A tryptophan on a largely hydrophobic helix is the most distinctive residue of this site on an S26 family signal peptidase from Oscillospiraceae. Charged residues follow it along the helix, and strands and loops form the other end of the site. Every structure described here, and every gain, loss or lack of change, is computed rather than measured.

The target sequence is: MKKTLYTVLTDSMAPAVPPMSLVLVRQVTPDEPLELEAGQIITFQAERFGKQIIQTHRFSHTEWDEELGQTLYRTHPQHTTVPDFYKTTRQDILGVYVFSVPYAGKIPLFLKSPWGLLLAEEVTIFLLNQWVKARWEERDAEEKPLPALVPAAE

The starting design, a 70-residue minibinder, is: NLEEEQEARVRRFAGKLDDIIKAARETLRDGPDMSRRERRLLRATIAILEILAFLLKHPYYDPLPAAAAQ

Modelled complex:
Amino acid sequence: MKKTLYTVLTDSMAPAVPPMSLVLVRQVTPDEPLELEAGQIITFQAERFGKQIIQTHRFSHTEWDEELGQTLYRTHPQHTTVPDFYKTTRQDILGVYVFSVPYAGKIPLFLKSPWGLLLAEEVTIFLLNQWVKARWEERDAEEKPLPALVPAAE
Amino acid sequence: NLEEEQEARVRRFAGKLDDIIKAARETLRDGPDMSRRERRLLRATIAILEILAFLLKHPYYDPLPAAAAQ
Repeated sequence: MKKTLYTVLTDSMAPAVPPMSLVLVRQVTPDEPLELEAGQIITFQAERFGKQIIQTHRFSHTEWDEELGQTLYRTHPQHTTVPDFYKTTRQDILGVYVFSVPYAGKIPLFLKSPWGLLLAEEVTIFLLNQWVKARWEERDAEEKPLPALVPAAE
Repeated sequence: NLEEEQEARVRRFAGKLDDIIKAARETLRDGPDMSRRERRLLRATIAILEILAFLLKHPYYDPLPAAAAQ
């Protein structure tokens, strides 16, 4: 049983899942049995404005779609029961919500920013230098080869 | 655009982290004798770098920022 982390960027599930929540999702495969109850939060593939996206909304009910010849899993955001326009099939469902940590999604978002990446680079260089320093302190003054580690380029 | 350039920088650094972690693990496994302190520092370094790499590879599956959803 695999779990995946997602970051929710919109406010459609606030306050239950506010923007920038880091969400833990139990992954489901298309061939495993899946029983959903109305109100359960699920994560699914969708298309919006011609782009593939991943959405996390509440499950509402199933309905048959004559055009697709498949059962649709209708969903809605937090504050309304009006179904989303998505035509979500069983294969589009990626997983079921387990829990979330509000605002923790800001951590990976920050690290991907220019300042966050600079910090990550500096931490990496600092850690490598601390290890190299420890190696030199544990050996005599003779030249010692560094391990095959290459500091991250800046 | 600037967003694409930054994503490329993130991917490049995440790749470098993978290379560094691999080399560090090889050093821990096959390298010269190390003191307890040296080994502990290298393991800690690997753990932190793995966390950084994981976070830098974290995908955002909701393409619309909260501001755009208004």

The binder lays two helices along the target's helical surface, and a loop after the second reaches the strands. Each variant is made from the incumbent, the best design at that point, and compared with it. Mutations always refer to the binder.

With E38Q and Y60V, the predicted interface is about as good as that of the starting design. In helix 2, Gln38 trades the glutamate's salt bridge with the target's Arg135 for hydrogen bonds to Arg135, Glu138 and the backbone of Ala134. In the loop, Tyr60 only grazes the target's Thr7, whereas Val60 rests against its Leu109. Neither mutation is kept.

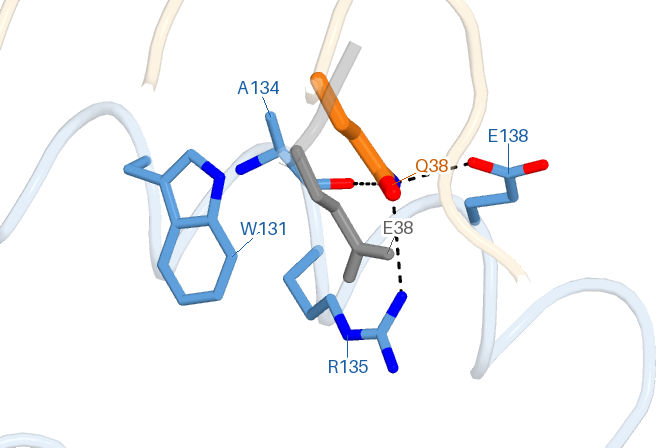
E38Q is shown beside the target's Trp131, Ala134, Arg135 and Glu138, with the old side chain gray, the new one orange and the target's residues blue. Throughout, dashed lines are the polar contacts of just the one model drawn; the text follows the consensus of the predictions, so the two can differ.

The variant carrying R9G and L55F is predicted to preserve affinity. Position 9 in helix 1 hardly reaches the target's Leu117 with either residue. In helix 2, Phe55 retains the leucine's contacts with the target's Pro108 and Leu111 and adds Ile107. This nonpolar patch seems to accept a ring, but the pair is not retained.

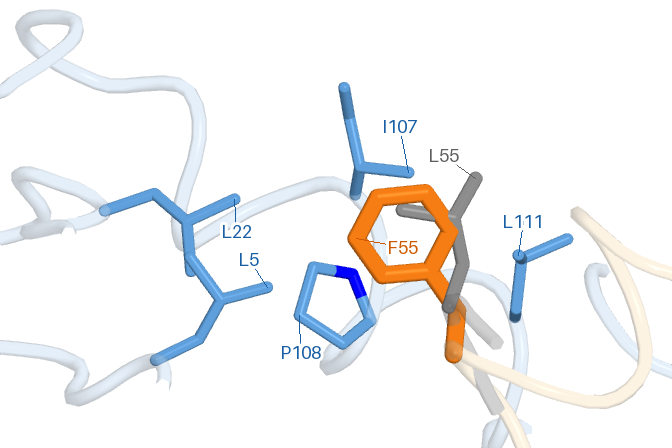
L55F is shown with the target's Leu5, Leu22, Ile107, Pro108 and Leu111.

Under E38Q alone, predicted binding is essentially unchanged. The amide again hydrogen-bonds to the target's Arg135 and Glu138. Because it can both donate and accept, it suits neighbors of opposite charge, which may offset the lost salt bridge. Glu38 stays.

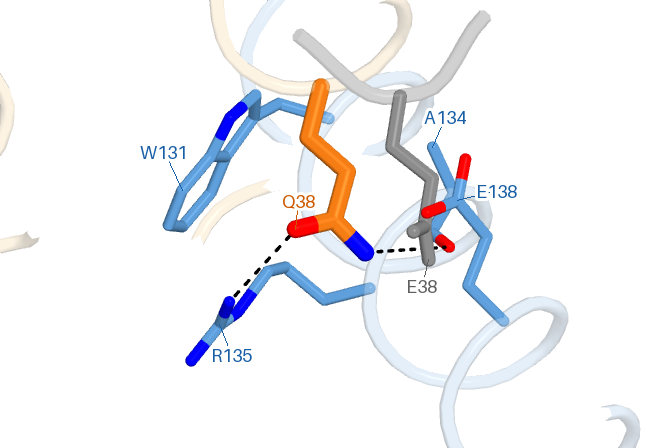
E38Q is shown with the target's Trp131, Ala134, Arg135 and Glu138.

When Y61V is introduced, the modelled complex is about as tight as before. Tyr61, in the loop, only brushes the target's Tyr6 and Thr7, while valine settles against its Tyr6 and Ile54. The closer nonpolar contact brings no evident gain, and the incumbent stands.

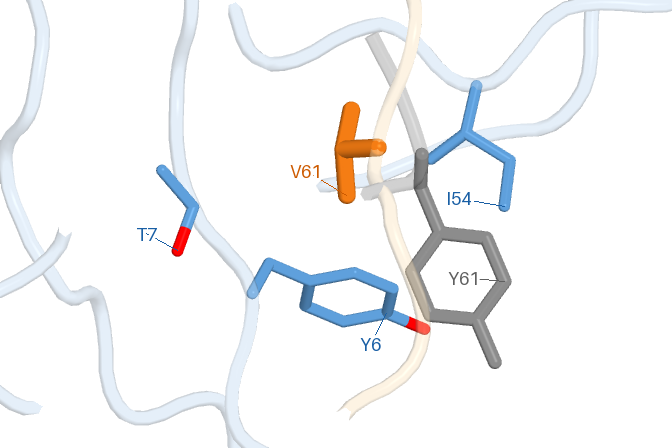
Y61V is shown with the target's Tyr6, Thr7 and Ile54.

With L17R and L55K, the predicted interface is worse than the incumbent's. The binder adopts a different pose. Arg17 in helix 1 leaves the target's Thr124 for Ile125 and a salt bridge with Glu121, and Lys55 leaves the target's Pro108 and Leu111 for Leu117. Charges probably fit poorly where leucines met uncharged surface, although the two effects cannot be separated. Both mutations are discarded.

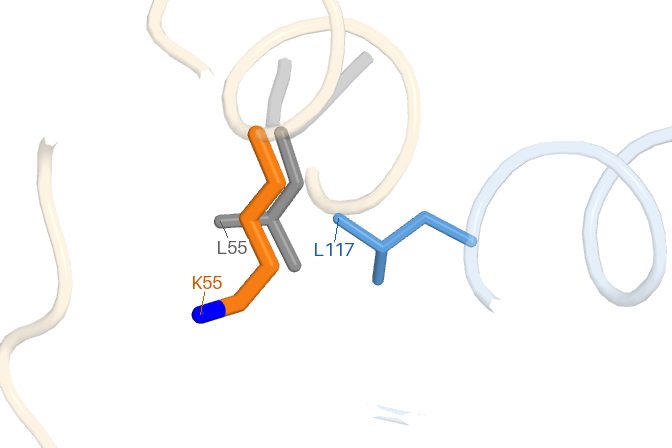
L55K is shown with the target's Leu117, the incumbent laid onto the variant's pose.

The combination of A24V and D62N is classed as affinity-preserving in the prediction. Position 24 in helix 1 makes no lasting contact either way. Asp62, in the loop, hydrogen-bonds to the backbone of the target's Leu9 and Thr10, whereas Asn62 pairs its own backbone with the target's Ile54 and lies against Gln55. One polar attachment seems to replace another, and neither mutation is adopted.

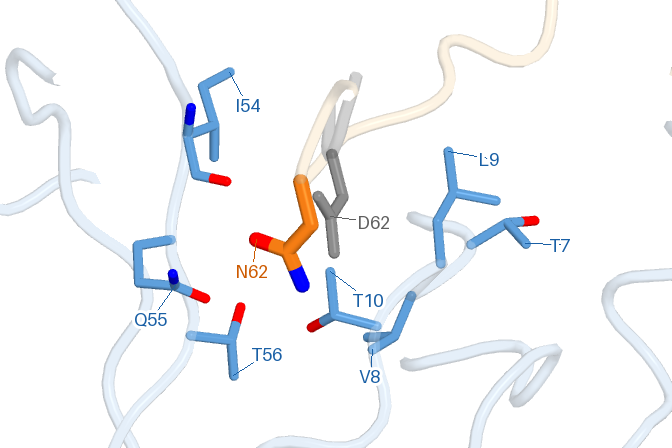
D62N is shown with the target's Thr7, Val8, Leu9, Thr10, Ile54, Gln55 and Thr56.

Under T45I and D62G, binding is predicted to improve. In helix 2, Thr45 touches the target's Leu127, while Ile45 spans Leu127 and Trp131, and the binder's Glu38 and Leu41 now also lie against that tryptophan. Replacing a hydroxyl with hydrocarbon suits such a surface. Gly62 gives up the aspartate's hydrogen bonds and scarcely meets the target's Leu9 and Ile54, but its flexibility may let the loop settle. Either mutation could be responsible, and both pass into the new incumbent.

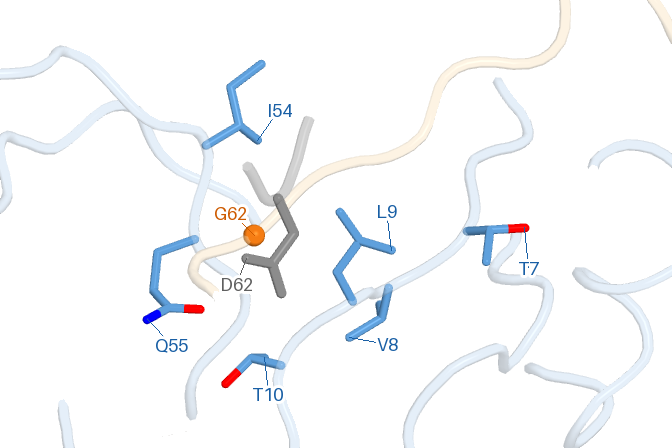
D62G is shown with the target's Thr7, Val8, Leu9, Thr10, Ile54 and Gln55.

When P65I is introduced, the modelled complex is far weaker. Pro65, in the loop, rests on the target's Asp11, but isoleucine finds no stable partner and the pose shifts. The binder's Leu55, Leu56 and His58 lose contacts with the target's Pro108, Lys112 and Thr7, respectively. The proline ring restricts the backbone and plausibly holds the loop in register, so its loss is felt well beyond its own contact. Pro65 remains.

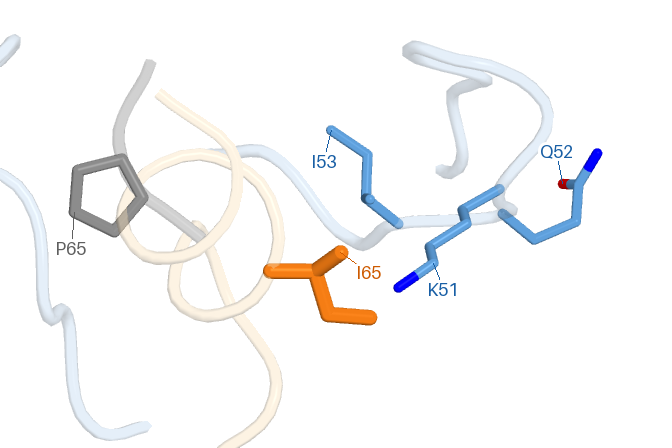
P65I is shown with the target's Lys51, Gln52 and Ile53, the incumbent laid onto the variant's pose.

With L64P, the predicted interface is roughly equal to the incumbent's. Leu64 has no persistent contact, and proline only skims the target's Leu9. This loop position apparently tolerates a constrained backbone without profiting from it, and the leucine stays.

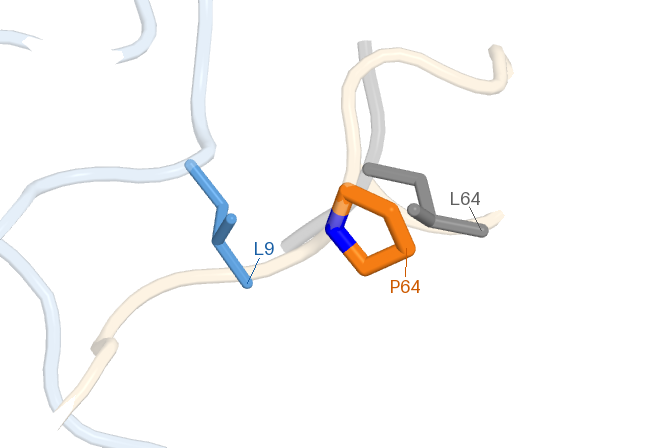
L64P is shown with the target's Leu9.

The variant with Y61L and A66K is predicted to lower affinity. In this incumbent, Tyr61 lies against the target's Tyr6 and Ile54 and forms backbone hydrogen bonds with Thr7 and Leu9. Leucine keeps all of these and adds Val8, Val23 and Thr56, while position 66 stays clear of the target. However, the binder's Leu56 loses the target's Lys112, and Tyr60 loses Met20 and Gly105. These losses may outweigh the local gain, though either mutation could cause them. The pair is dropped.

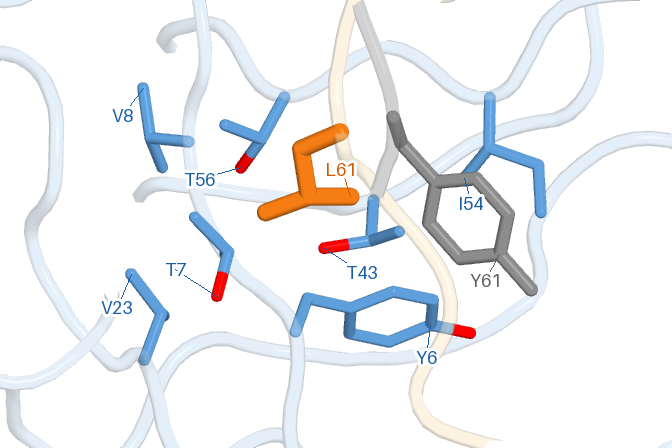
Y61L is shown with the target's Tyr6, Thr7, Val8, Val23, Thr43, Ile54 and Thr56.

Under L49F and L55M, predicted binding is impaired. Both helix 2 positions gain partners on the target: Phe49 adds Leu127 and Leu128 to Thr124, and Met55 adds Ile107 to Pro108 and Leu111. Yet the binder's Leu17, Leu56 and Tyr60 part from the target's Thr124, Lys112 and Met20, respectively. Extra bulk may hold neighbors away. The earlier tolerance of Phe55 points tentatively to position 49, but neither mutation is tested alone, and neither is kept.

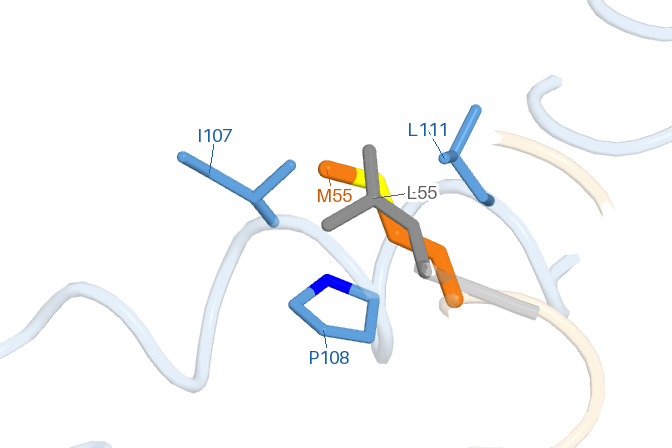
L55M is shown with the target's Ile107, Pro108 and Leu111.

When G62Y is introduced, the complex is predicted to be weaker. The ring makes fuller contact with the target's Leu9 than glycine does, but the binder's Leu56, His58 and Pro59 lose interactions with the target's Lys112, Thr7 and Tyr6, respectively. A large side chain here seems to disturb the preceding stretch of chain, so Gly62 is retained.

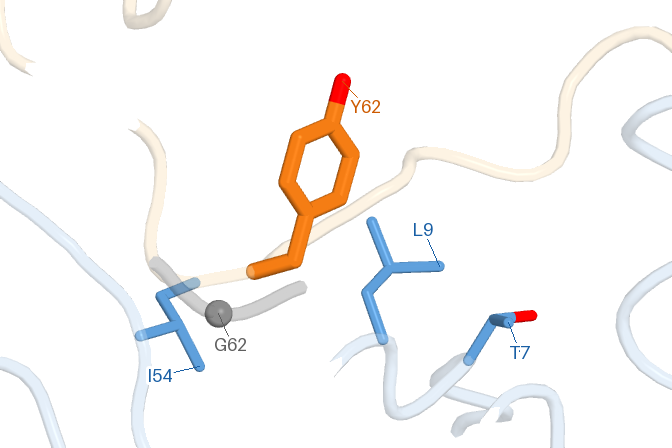
G62Y is shown with the target's Thr7, Leu9 and Ile54.

With F13K, the predicted interface is far worse than the incumbent's. Phe13, in helix 1, covers the target's Leu117, Ala120, Glu121 and Thr124. Lysine forms a salt bridge with Glu121 and still touches Leu117, but abandons Ala120 and Thr124, and the binder's Gln6, Leu56 and His58 also lose contacts. An ion pair appears to be a poor substitute for a broad ring that excludes water. Phe13 stays.

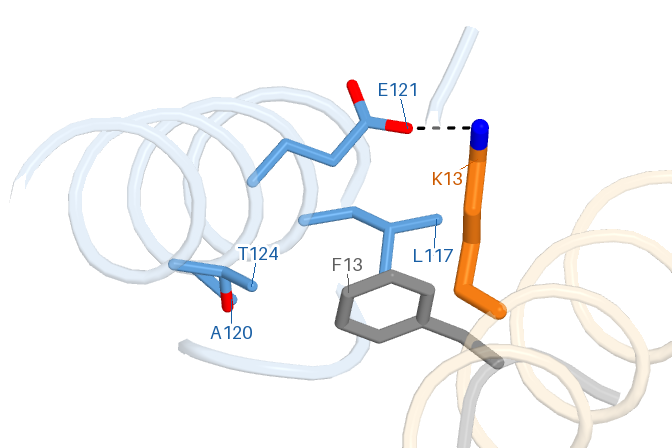
F13K is shown with the target's Leu117, Ala120, Glu121 and Thr124.

The H58I variant is predicted to enhance affinity. His58, just beyond helix 2, sits among the target's Leu5, Tyr6, Leu22 and Pro108 and hydrogen-bonds to Thr7. Isoleucine forfeits the bonds to Thr7 but keeps that packing and a backbone hydrogen bond to the target's Lys112. This largely nonpolar pocket probably prefers an aliphatic side chain to an imidazole, which is costly to remove from water. Contacts also rearrange around the target's distant Trp131. The variant becomes the incumbent.

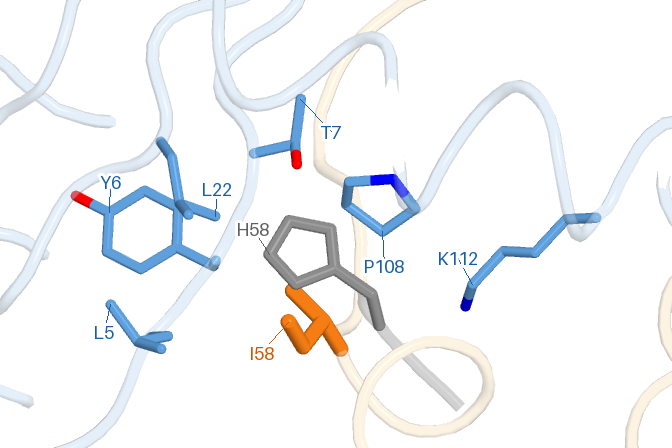
H58I is shown with the target's Leu5, Tyr6, Thr7, Leu22, Pro108 and Lys112.

Under S35N, predicted binding is preserved. In the loop between the helices, either side chain hydrogen-bonds to the target's Glu138, and contacts with its Trp131 merely pass between binder residues. A small polar donor seems sufficient, and Ser35 remains.

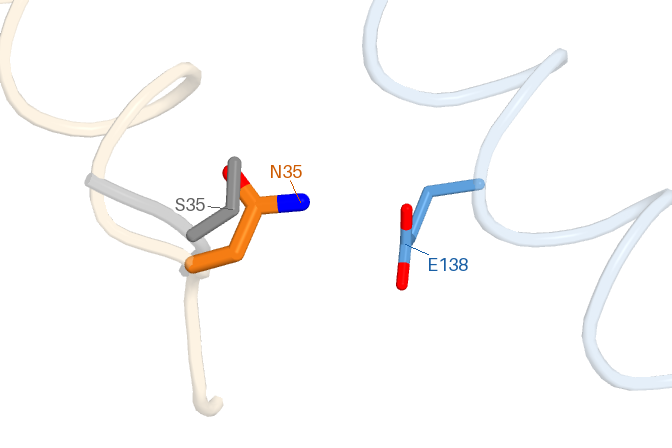
S35N is shown with the target's Glu138.

When Y61N and P63E are introduced, the modelled complex is weaker. Asn61 keeps the backbone pairing with the target's Thr7 and Leu9 and adds hydrogen bonds to Thr56. Glu63, replacing a proline that hardly touches the target, forms a salt bridge with its Arg48 and hydrogen bonds with Gln55 and Tyr86. The binder's Pro65 leaves the target's Met20, and Ser35 and Glu38 lose hydrogen bonds. The contacts alone do not explain the decline, though desolvating polar groups or loosening the loop could contribute. Both mutations are set aside.

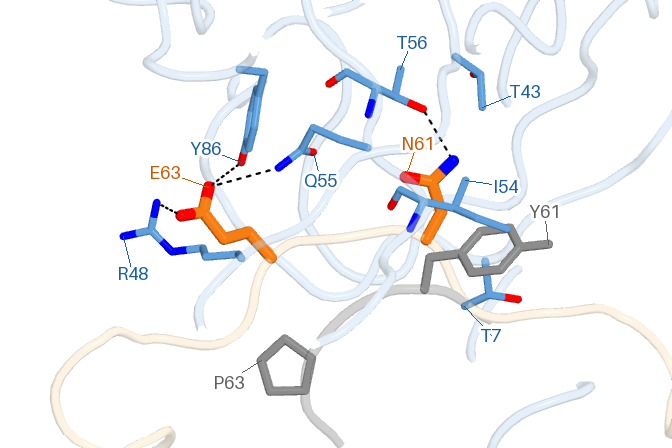
Y61N and P63E are shown with the target's Thr7, Thr43, Arg48, Ile54, Gln55, Thr56 and Tyr86.

The best design overall carries T45I, H58I and D62G. It is predicted to bind far better than the starting design, and its interface is modelled with confidence.

Its sequence is: NLEEEQEARVRRFAGKLDDIIKAARETLRDGPDMSRRERRLLRAIIAILEILAFLLKIPYYGPLPAAAAQ

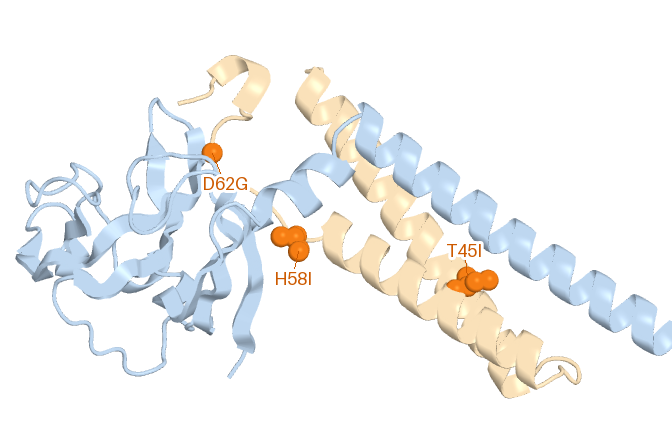
The whole final complex is shown with the target pale blue, the binder pale orange and the side chains that differ from the start as orange spheres.

For this target, the predictions favor a nonpolar binder face along the helices. Phe13 supplies a ring over the target's Leu117, Ala120 and Thr124, leucines at 17, 49, 55 and 56 fill out the surface, and Ile45 bridges the target's Leu127 and Trp131. Polar residues belong at the charged end, where the binder's Ser35, Arg37 and Glu38 meet the target's Glu138, Glu137 and Arg135, and where amides are tolerated at 35 and 38.

At the strands, the predictions favor an aliphatic residue at 58, backbone pairing from Pro59 and Tyr61 to the target's Thr7 and Leu9, glycine over a bulky ring at 62, and proline at 65. They disfavor charges on the nonpolar face, most clearly at 13, and substitutions that gain local contacts while displacing neighboring ones.